# Following antibody mutations at the ATP synthase epsilon interface

The target is the bacterial ATP synthase epsilon chain: MRGMTLHLRNPSGYERFDGLTSFVAEDASGSFGLLPGHAWMMTALVAGLARFRVGEGDWRYLALPGGILSSTGGELTLCTRRYMLDTDFRRMGKLLAEVQRAEEETMGGIRESLHRLEEEMLRRLREIERGSEP

The starting antibody Fv, with heavy and light chains each numbered sequentially, is: VH: EVQLVESGGGLVQPGGSLRLSCAASGYDFSDSSINWVRQAPGKGLEWVGWISPLTGRTTYAADFKRRFTFSLDTSKSTAYLQMNSLRAEDTAVYYCAKMAARIPRGGSGEDVWGQGTLVTVSS VL: DIQLTQSPSSLSASVGDRVTITCSASQDINIFLNWYQQKPGKAPKVLIYFASYLQSGVPSRFSGSGSGTDFTLTISSLQPEDFATYYCQQLFFPPFTFGQGTKVEIK

Modelled complex:
Amino acid sequence: MRGMTLHLRNPSGYERFDGLTSFVAEDASGSFGLLPGHAWMMTALVAGLARFRVGEGDWRYLALPGGILSSTGGELTLCTRRYMLDTDFRRMGKLLAEVQRAEEETMGGIRESLHRLEEEMLRRLREIERGSEP
Amino acid sequence: EVQLVESGGGLVQPGGSLRLSCAASGYDFSDSSINWVRQAPGKGLEWVGWISPLTGRTTYAADFKRRFTFSLDTSKSTAYLQMNSLRAEDTAVYYCAKMAARIPRGGSGEDVWGQGTLVTVSS
Amino acid sequence: DIQLTQSPSSLSASVGDRVTITCSASQDINIFLNWYQQKPGKAPKVLIYFASYLQSGVPSRFSGSGSGTDFTLTISSLQPEDFATYYCQQLFFPPFTFGQGTKVEIK
Repeated sequence: MRGMTLHLRNPSGYERFDGLTSFVAEDASGSFGLLPGHAWMMTALVAGLARFRVGEGDWRYLALPGGILSSTGGELTLCTRRYMLDTDFRRMGKLLAEVQRAEEETMGGIRESLHRLEEEMLRRLREIERGSEP
Repeated sequence: EVQLVESGGGLVQPGGSLRLSCAASGYDFSDSSINWVRQAPGKGLEWVGWISPLTGRTTYAADFKRRFTFSLDTSKSTAYLQMNSLRAEDTAVYYCAKMAARIPRGGSGEDVWGQGTLVTVSS
Repeated sequence: DIQLTQSPSSLSASVGDRVTITCSASQDINIFLNWYQQKPGKAPKVLIYFASYLQSGVPSRFSGSGSGTDFTLTISSLQPEDFATYYCQQLFFPPFTFGQGTKVEIK
């Protein structure tokens, strides 16, 4: 198997992408890339763009206001309040502006729902990590 | 060894300008954002903003957006902070830093600060 | 902006004492909080990241706990080299703000 699986979650839904060979995003420490076989990690993504691709295919761009990314082996889970996907880099400025506009209109309830999803994800990851100890 | 070294601080008059440098060594410069943090004498730490060497993307705390500009010289592994229209309240030690923002496993994720450079804005 | 409030602002303690410092966030920041130690004339040094993970090379007498809005840094047995100012910082949402600091002094 050559790829990672990306699990995108927000309060209203879920999407899955298989076979990722690269995932690039940004947190408070800077830009980083994830490749198949990378070690376990978790971080909070800053508002902006992430991108991923399958093999030598075209990049898919992901605009988001922030989120929690965790990675266990080949499984990437990204919990975010909102995201937009596009294959056209030239539209990224519009997508980021639209995400920011929507974020400014977001109710506190949506933020609390995302927090619950993030807490559940963290709890499940800790349980998996304990159960896989040698 | 990973190092960050600030330079360019000094005495400047109100309304003046100054450019600080943050020279990085010991790691791939594109691997981490450079954060700028300041500390006025006797006061706490204040986040100024950060710049990504990989993407060139910048984020500033609101109070600094109009007067401070980050830039890079990737050939020298150096980040810059251009400060304009300086005021007395900008007097501080200015640090650059790589901040630990990921859970490391087996020693990944590292926090590195420079020694700081003093900027004094006084007539 | 997310405000972080540390308590106390300062304290006096003796070598061997157990010291507890708190940091309260104005909104939920999950576990994305770091603790730093700063000695006079020196840059800050990270002790704890993500609320409870000890930085490599930091003595085990330091520990952190908490999530959401309330966080605690504990020094189980204070040593002479621990007299310093301690800061929390949130890394959840920019601007990545710091607490106002807690000065730990010998007495």

All structures and effects on binding come from computation, not from experiment.

## The light-chain loops and heavy CDR-H1

The first candidate combines light D28N and light L91K. Light D28 has no steady target contact, while light L91 rests against target A28. The variant is predicted to be affinity-lowering. No reliable pose emerges, but burying a lysine's charge at a nonpolar contact may be costly.

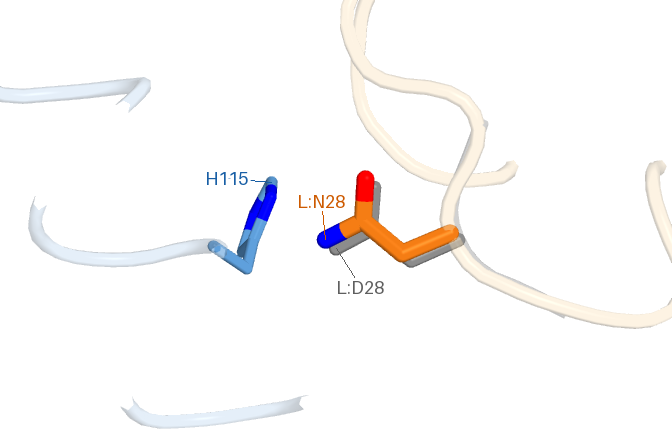
Light D28N near target H115, overlaid on the earlier pose, with the old side chain gray, the new one orange and target residues blue. Here and below, any dashes link polar atoms that lie close in one sampled model; the text goes by what most predictions agree on, which may be fewer bonds.

Next come heavy S33A and light I31K. Heavy S33 shares a backbone-to-backbone hydrogen bond with target S29, and light I31 touches target M42. In summary, predicted binding holds level, and the start remains the running best. The pose shifts: light K31 has no steady partner, and heavy T55 gains a hydrogen bond to target E26. Heavy A33 keeps the backbone bond, which needs no serine hydroxyl.

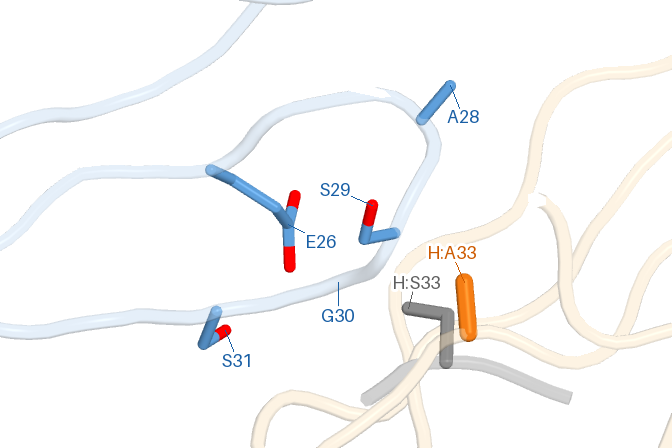
Heavy S33A beside target E26 and A28 to S31.

Light F32I is paired with light F93W. Light F32 lies against target M42, T43, A44 and I68, whereas light F93 only grazes target P65 and R81. The predicted consequence is preserved binding, and neither mutation is kept. Light I32 retains only target A44, light W93 makes no steady contact, and heavy R57 loses its salt bridge to target E26. The contacts do not explain why these losses are tolerated.

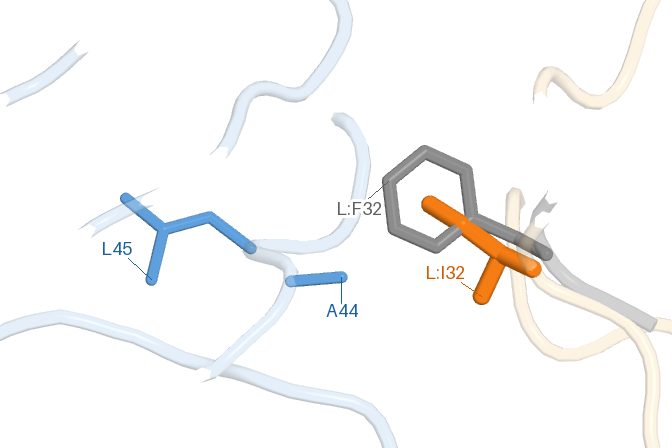
Light F32I beside target A44 and L45, with the old binder overlaid on the new pose.

## Heavy CDR-H2, CDR-H3 and the light-chain aromatics

Heavy R57L and heavy A101T follow. Heavy R57 forms a salt bridge with target E26 and hydrogen-bonds to the target A47 backbone. Heavy A101 nestles against target A28 and S29, its backbone bonding to target T43. Predicted binding trails that of the running best. The pose is uncertain, but leucine cannot replace arginine's polar bonds, and threonine may crowd the alanine's site.

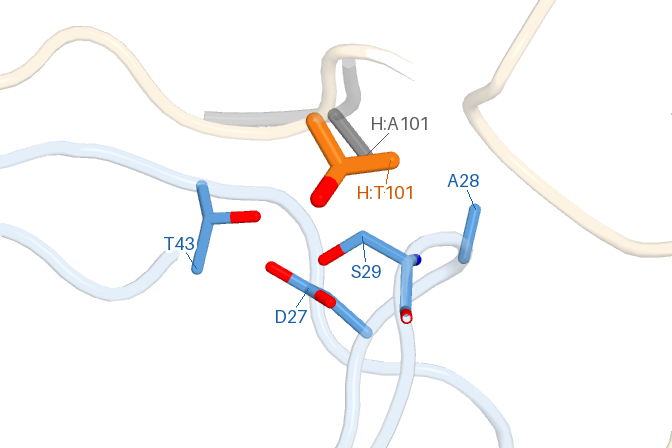
Heavy A101T among target D27, A28, S29 and T43, overlaid on the earlier pose.

Heavy L54Y replaces a leucine touching target S31, and light F96T replaces a ring against target A28 and V46. If both are introduced, the predicted verdict is impaired binding. With no dependable pose, either the tyrosine's bulk or the loss of nonpolar cover could be responsible.

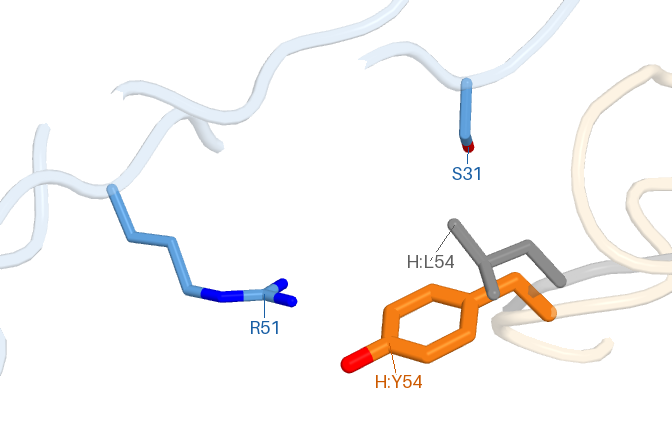
Heavy L54Y near target S31 and R51, overlaid on the earlier pose.

Heavy I103V and light F32L both shrink hydrophobic side chains. Heavy I103 leans on target W40 and pairs backbones with target M42, while light F32 covers target M42 to A44 and I68. Under these mutations, modelled binding is worse. The complex cannot be placed confidently, though looser packing around target M42 is a plausible cause.

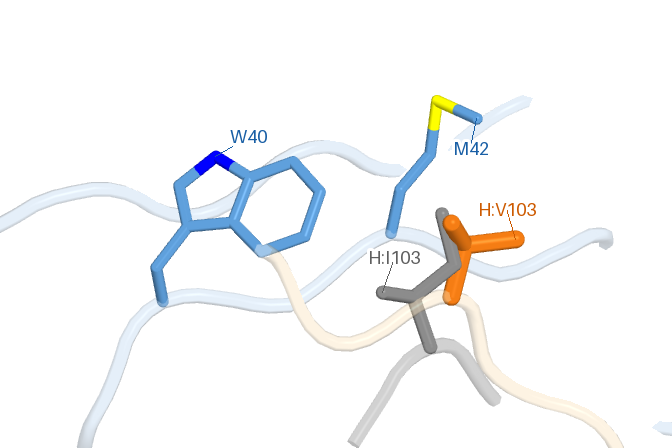
Heavy I103V beside target W40 and M42.

Heavy S33A returns, now with heavy R102L. Heavy S33 bonds to the target S29 backbone. Heavy R102 lies against target D27, F32, M41 and T43, forming a salt bridge with that aspartate and hydrogen bonds to target S29 and the G30 backbone. This variant is classed as lowering predicted affinity, and its pose is unresolved. Heavy S33A is tolerated in its earlier pairing, so losing the arginine's polar network is a reasonable suspicion, although it is not tested alone.

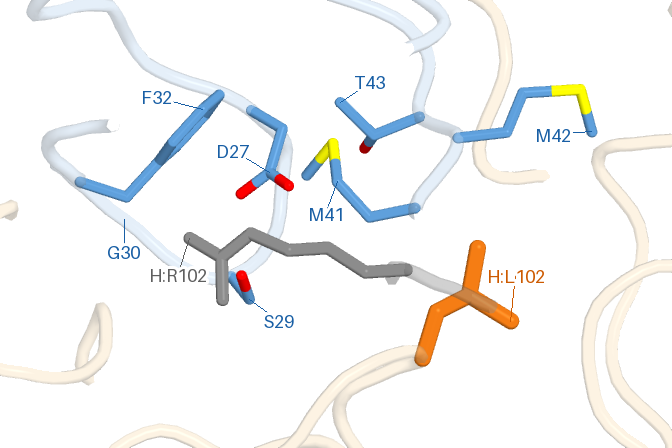
Heavy R102L among target D27, S29, G30, F32 and M41 to T43, overlaid on the earlier pose.

Heavy A101P comes with light F50W. Both original residues meet target T43, the alanine through a backbone hydrogen bond and the phenylalanine through packing. The predicted direction for binding is downward, with no trustworthy pose. Proline restricts the backbone and lacks an amide hydrogen, which could disturb that bond, and tryptophan may be too large.

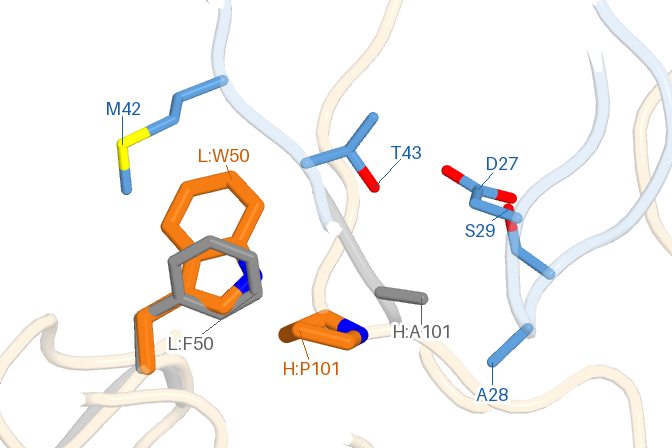
Heavy A101P and light F50W near target D27 to S29, M42 and T43, overlaid on the earlier pose.

## Light CDR-L1 and CDR-L3

Light N30F and light P94L alter an asparagine that brushes target E118 and a proline with no steady contact. The predicted consequence is strengthened binding, making this the running best. Light F30 reaches target M107 and L114, and light L94 meets target V46. Heavy W50 also gains target D27 and A28, and heavy A101 gains target D27. Added hydrophobic burial probably helps, but the two mutations cannot be credited separately.

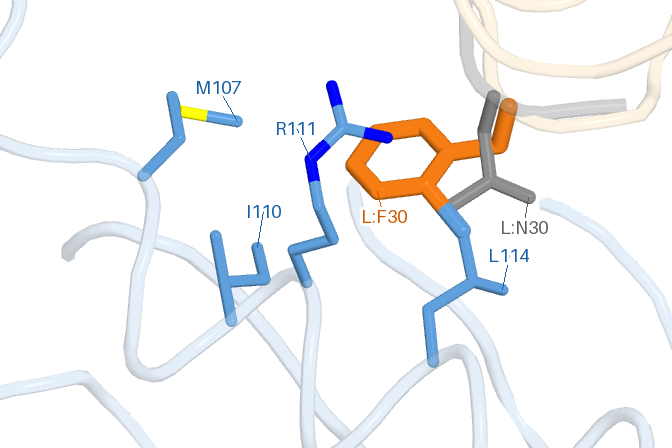
Light N30F near target M107, I110, R111 and L114, with the old binder overlaid on the new pose.

## Around target E26 to S31 and W40 to A44

On this background, heavy L54F changes the leucine against target S31, and heavy R102N changes the arginine bonded to target D27 and S29. Predicted binding falls far behind that of the running best, so neither is kept. No convincing pose is found. Asparagine is polar but short and neutral, which, alongside heavy R102L, suggests a need for reach and charge. The ring at heavy 54 may also contribute.

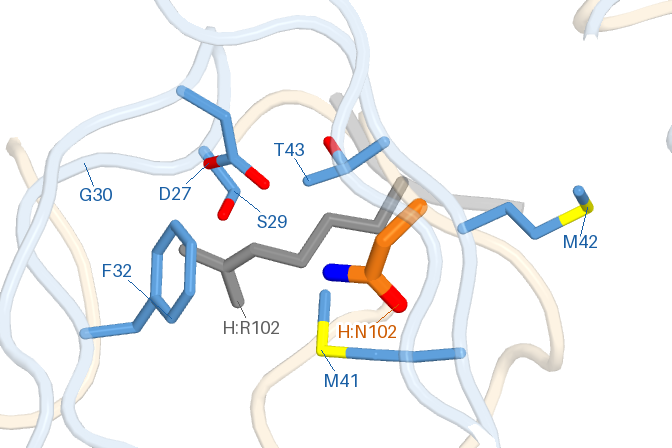
Heavy R102N among target D27, S29, G30, F32 and M41 to T43.

Heavy I103H is combined with the reversion light F30N. Heavy I103 now touches target W40 and M121 and bonds to the M42 backbone, while light F30 sits on target M107 and L114. With both introduced, the predicted verdict is improvement, and this becomes the running best. Heavy H103 keeps target W40 and the backbone bond, light N30 meets target I68, and light I31 and F50 gain target M42. Heavy A101 loses target D27, and light D28 loses a salt bridge to target R111. A closer fit around target M42 may outweigh these losses, and the ring at light 30 appears dispensable.

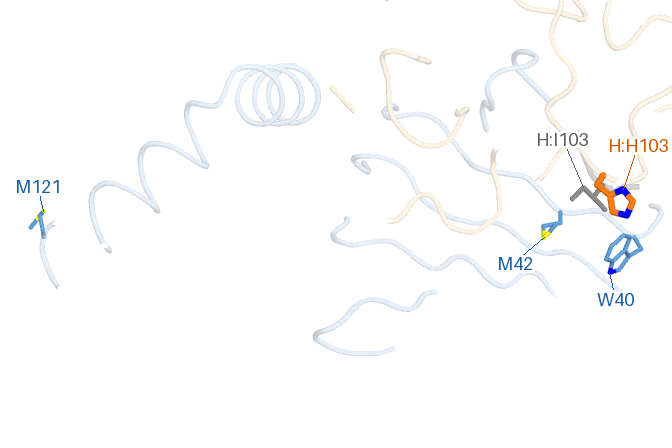
Heavy I103H beside target W40, M42 and M121.

Heavy S52N accompanies another try of light F32I. The serine scarcely reaches target E26 and S31, and the phenylalanine contacts target T43, A44 and I68. Under this pair, computed binding is better, and both mutations join the running best. Heavy N52 hydrogen-bonds to target E26 and S31, light I32 keeps target A44 and I68, and light N30 gains target E118. The longer amide plausibly bridges a gap that serine leaves, but the earlier light F32I candidate has a different partner and background, so neither effect is isolated.

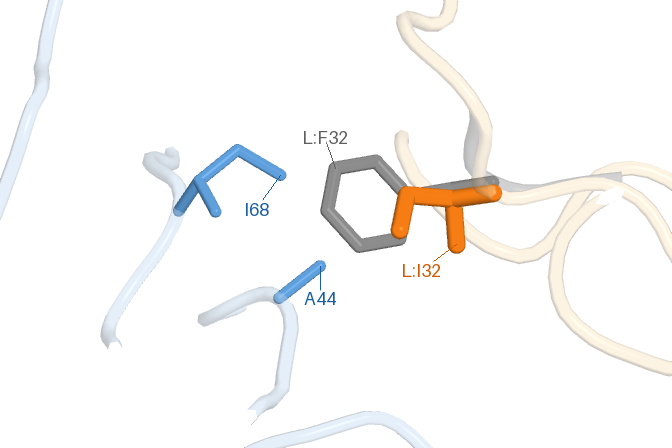
Light F32I beside target A44 and I68, with the old binder overlaid on the new pose.

## The target S29 loop and the light-chain rim

Heavy S33P and heavy L54Q change the serine bonded to the target S29 backbone and the leucine against target S31. The variant is predicted to be strongly affinity-lowering. Heavy P33 presses on target S29 and G30, heavy Q54 hydrogen-bonds to target S31, and heavy R102 gains packing with target S29. However, the backbone bond from heavy 33 disappears. Proline cannot donate it, and that loss may outweigh the new contacts.

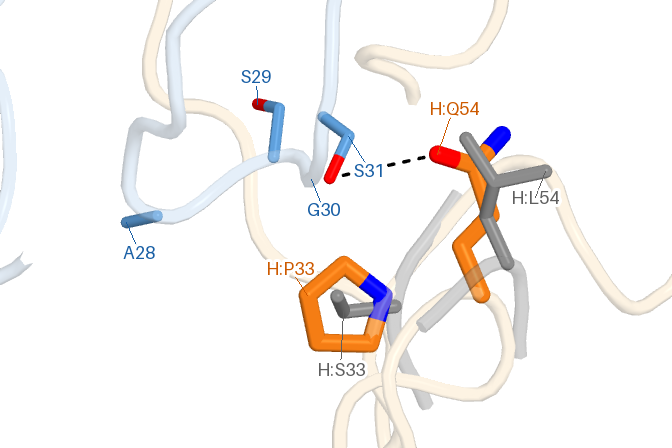
Heavy S33P and heavy L54Q beside target A28 to S31.

Light I31F and light F96Y enlarge an isoleucine touching target L122 and a phenylalanine touching target A28 and V46. In summary, predicted binding is about the same, and the running best stands. Light F31 settles against target M42 and I68, while light Y96 keeps only target A28. Heavy L54 loses target S31 and light L91 loses target A28, so gains and losses may cancel.

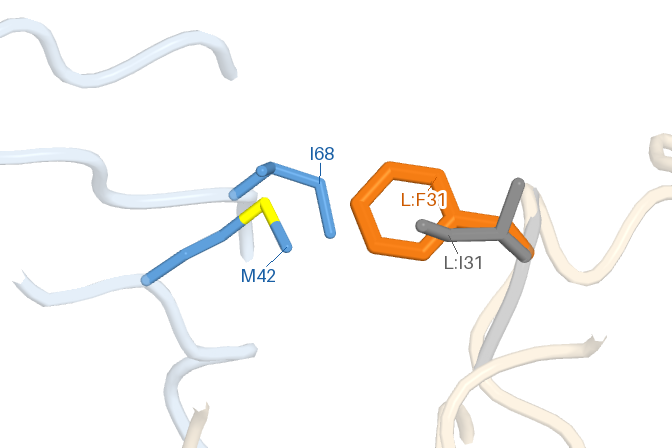
Light I31F beside target M42 and I68, with the old binder overlaid on the new pose.

Heavy S33V is tried with light Y53R. The serine holds the target S29 backbone, and the tyrosine skims target M42 and E129. The expected consequence is weakened binding. Heavy V33 keeps the bond and adds packing, and light R53 forms a salt bridge with target E129, although heavy L54 loses target S31. These contacts explain the decline poorly; perhaps the branched valine unsettles the fit, while an exposed salt bridge repays little.

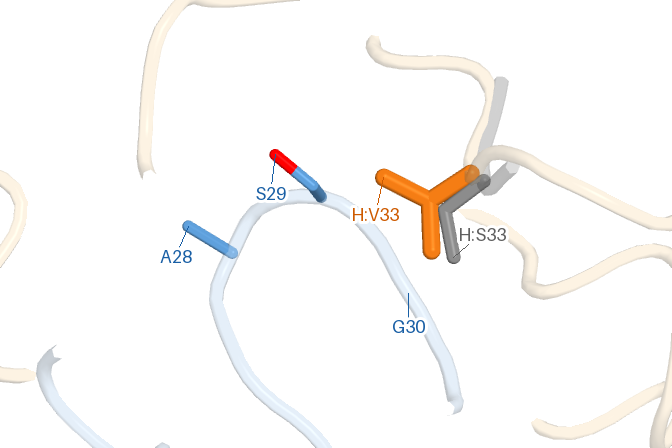
Heavy S33V beside target A28, S29 and G30.

Heavy S32D and light Y53L replace a serine hydrogen-bonded to the target S29 backbone and the same lightly engaged tyrosine. Modelled binding trails that of the running best. Heavy D32 only grazes target S29, and light L53 has no steady contact. Heavy R102 gains target T43, but heavy L54 loses target S31 and heavy H103 loses a hydrogen bond to target E129. The missing hydrogen bonds may account for the decline.

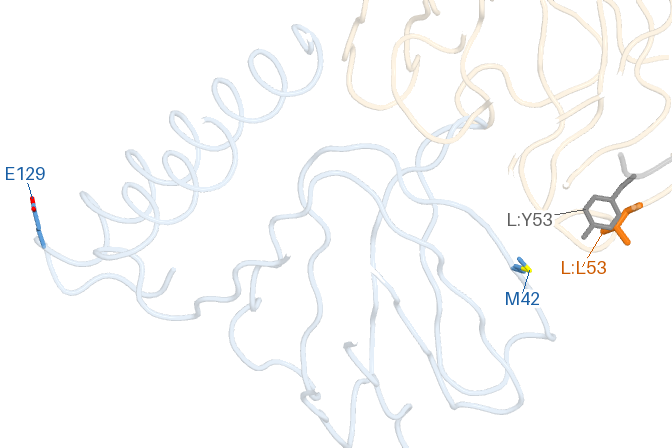
Light Y53L near target M42 and E129.

## The whole interface

The overall best carries heavy S52N, heavy I103H, light F32I and light P94L. It is predicted to bind far better than the start, with moderate confidence in its modelled interface.

Its sequence is: VH: EVQLVESGGGLVQPGGSLRLSCAASGYDFSDSSINWVRQAPGKGLEWVGWINPLTGRTTYAADFKRRFTFSLDTSKSTAYLQMNSLRAEDTAVYYCAKMAARHPRGGSGEDVWGQGTLVTVSS VL: DIQLTQSPSSLSASVGDRVTITCSASQDINIILNWYQQKPGKAPKVLIYFASYLQSGVPSRFSGSGSGTDFTLTISSLQPEDFATYYCQQLFFLPFTFGQGTKVEIK

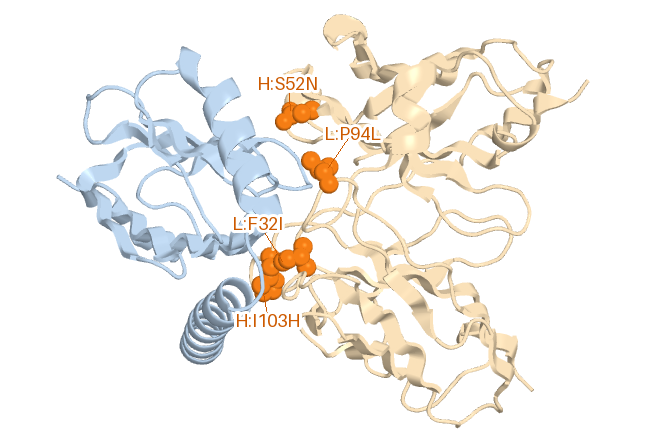
The final complex, with the target pale blue, the binder pale orange and the side chains that differ from the start as orange spheres.

The predictions favor a polar grip on target E26 to S31. That means arginines at heavy 57 and 102 for target E26 and D27, an amide at heavy 52, and small residues at heavy 32, 33 and 101 around target S29. At heavy 103, histidine serves while preserving contact with target W40 and the M42 backbone.

From the light chain, they favor mostly nonpolar cover: leucine at 91 and 94 and an aromatic ring at 96 for target A28 and V46, phenylalanine at 50 for target M42 and T43, and isoleucine or phenylalanine at 32 for target A44 and I68.

Because every candidate pairs its mutations, the warnings remain inferences. The predictions disfavor replacing either arginine with a shorter neutral residue, proline at heavy 33 or 101, branched side chains at those positions, charge at heavy 32 or light 91, and aromatic bulk at heavy 54. They also suggest protecting existing hydrogen bonds before seeking extra contacts.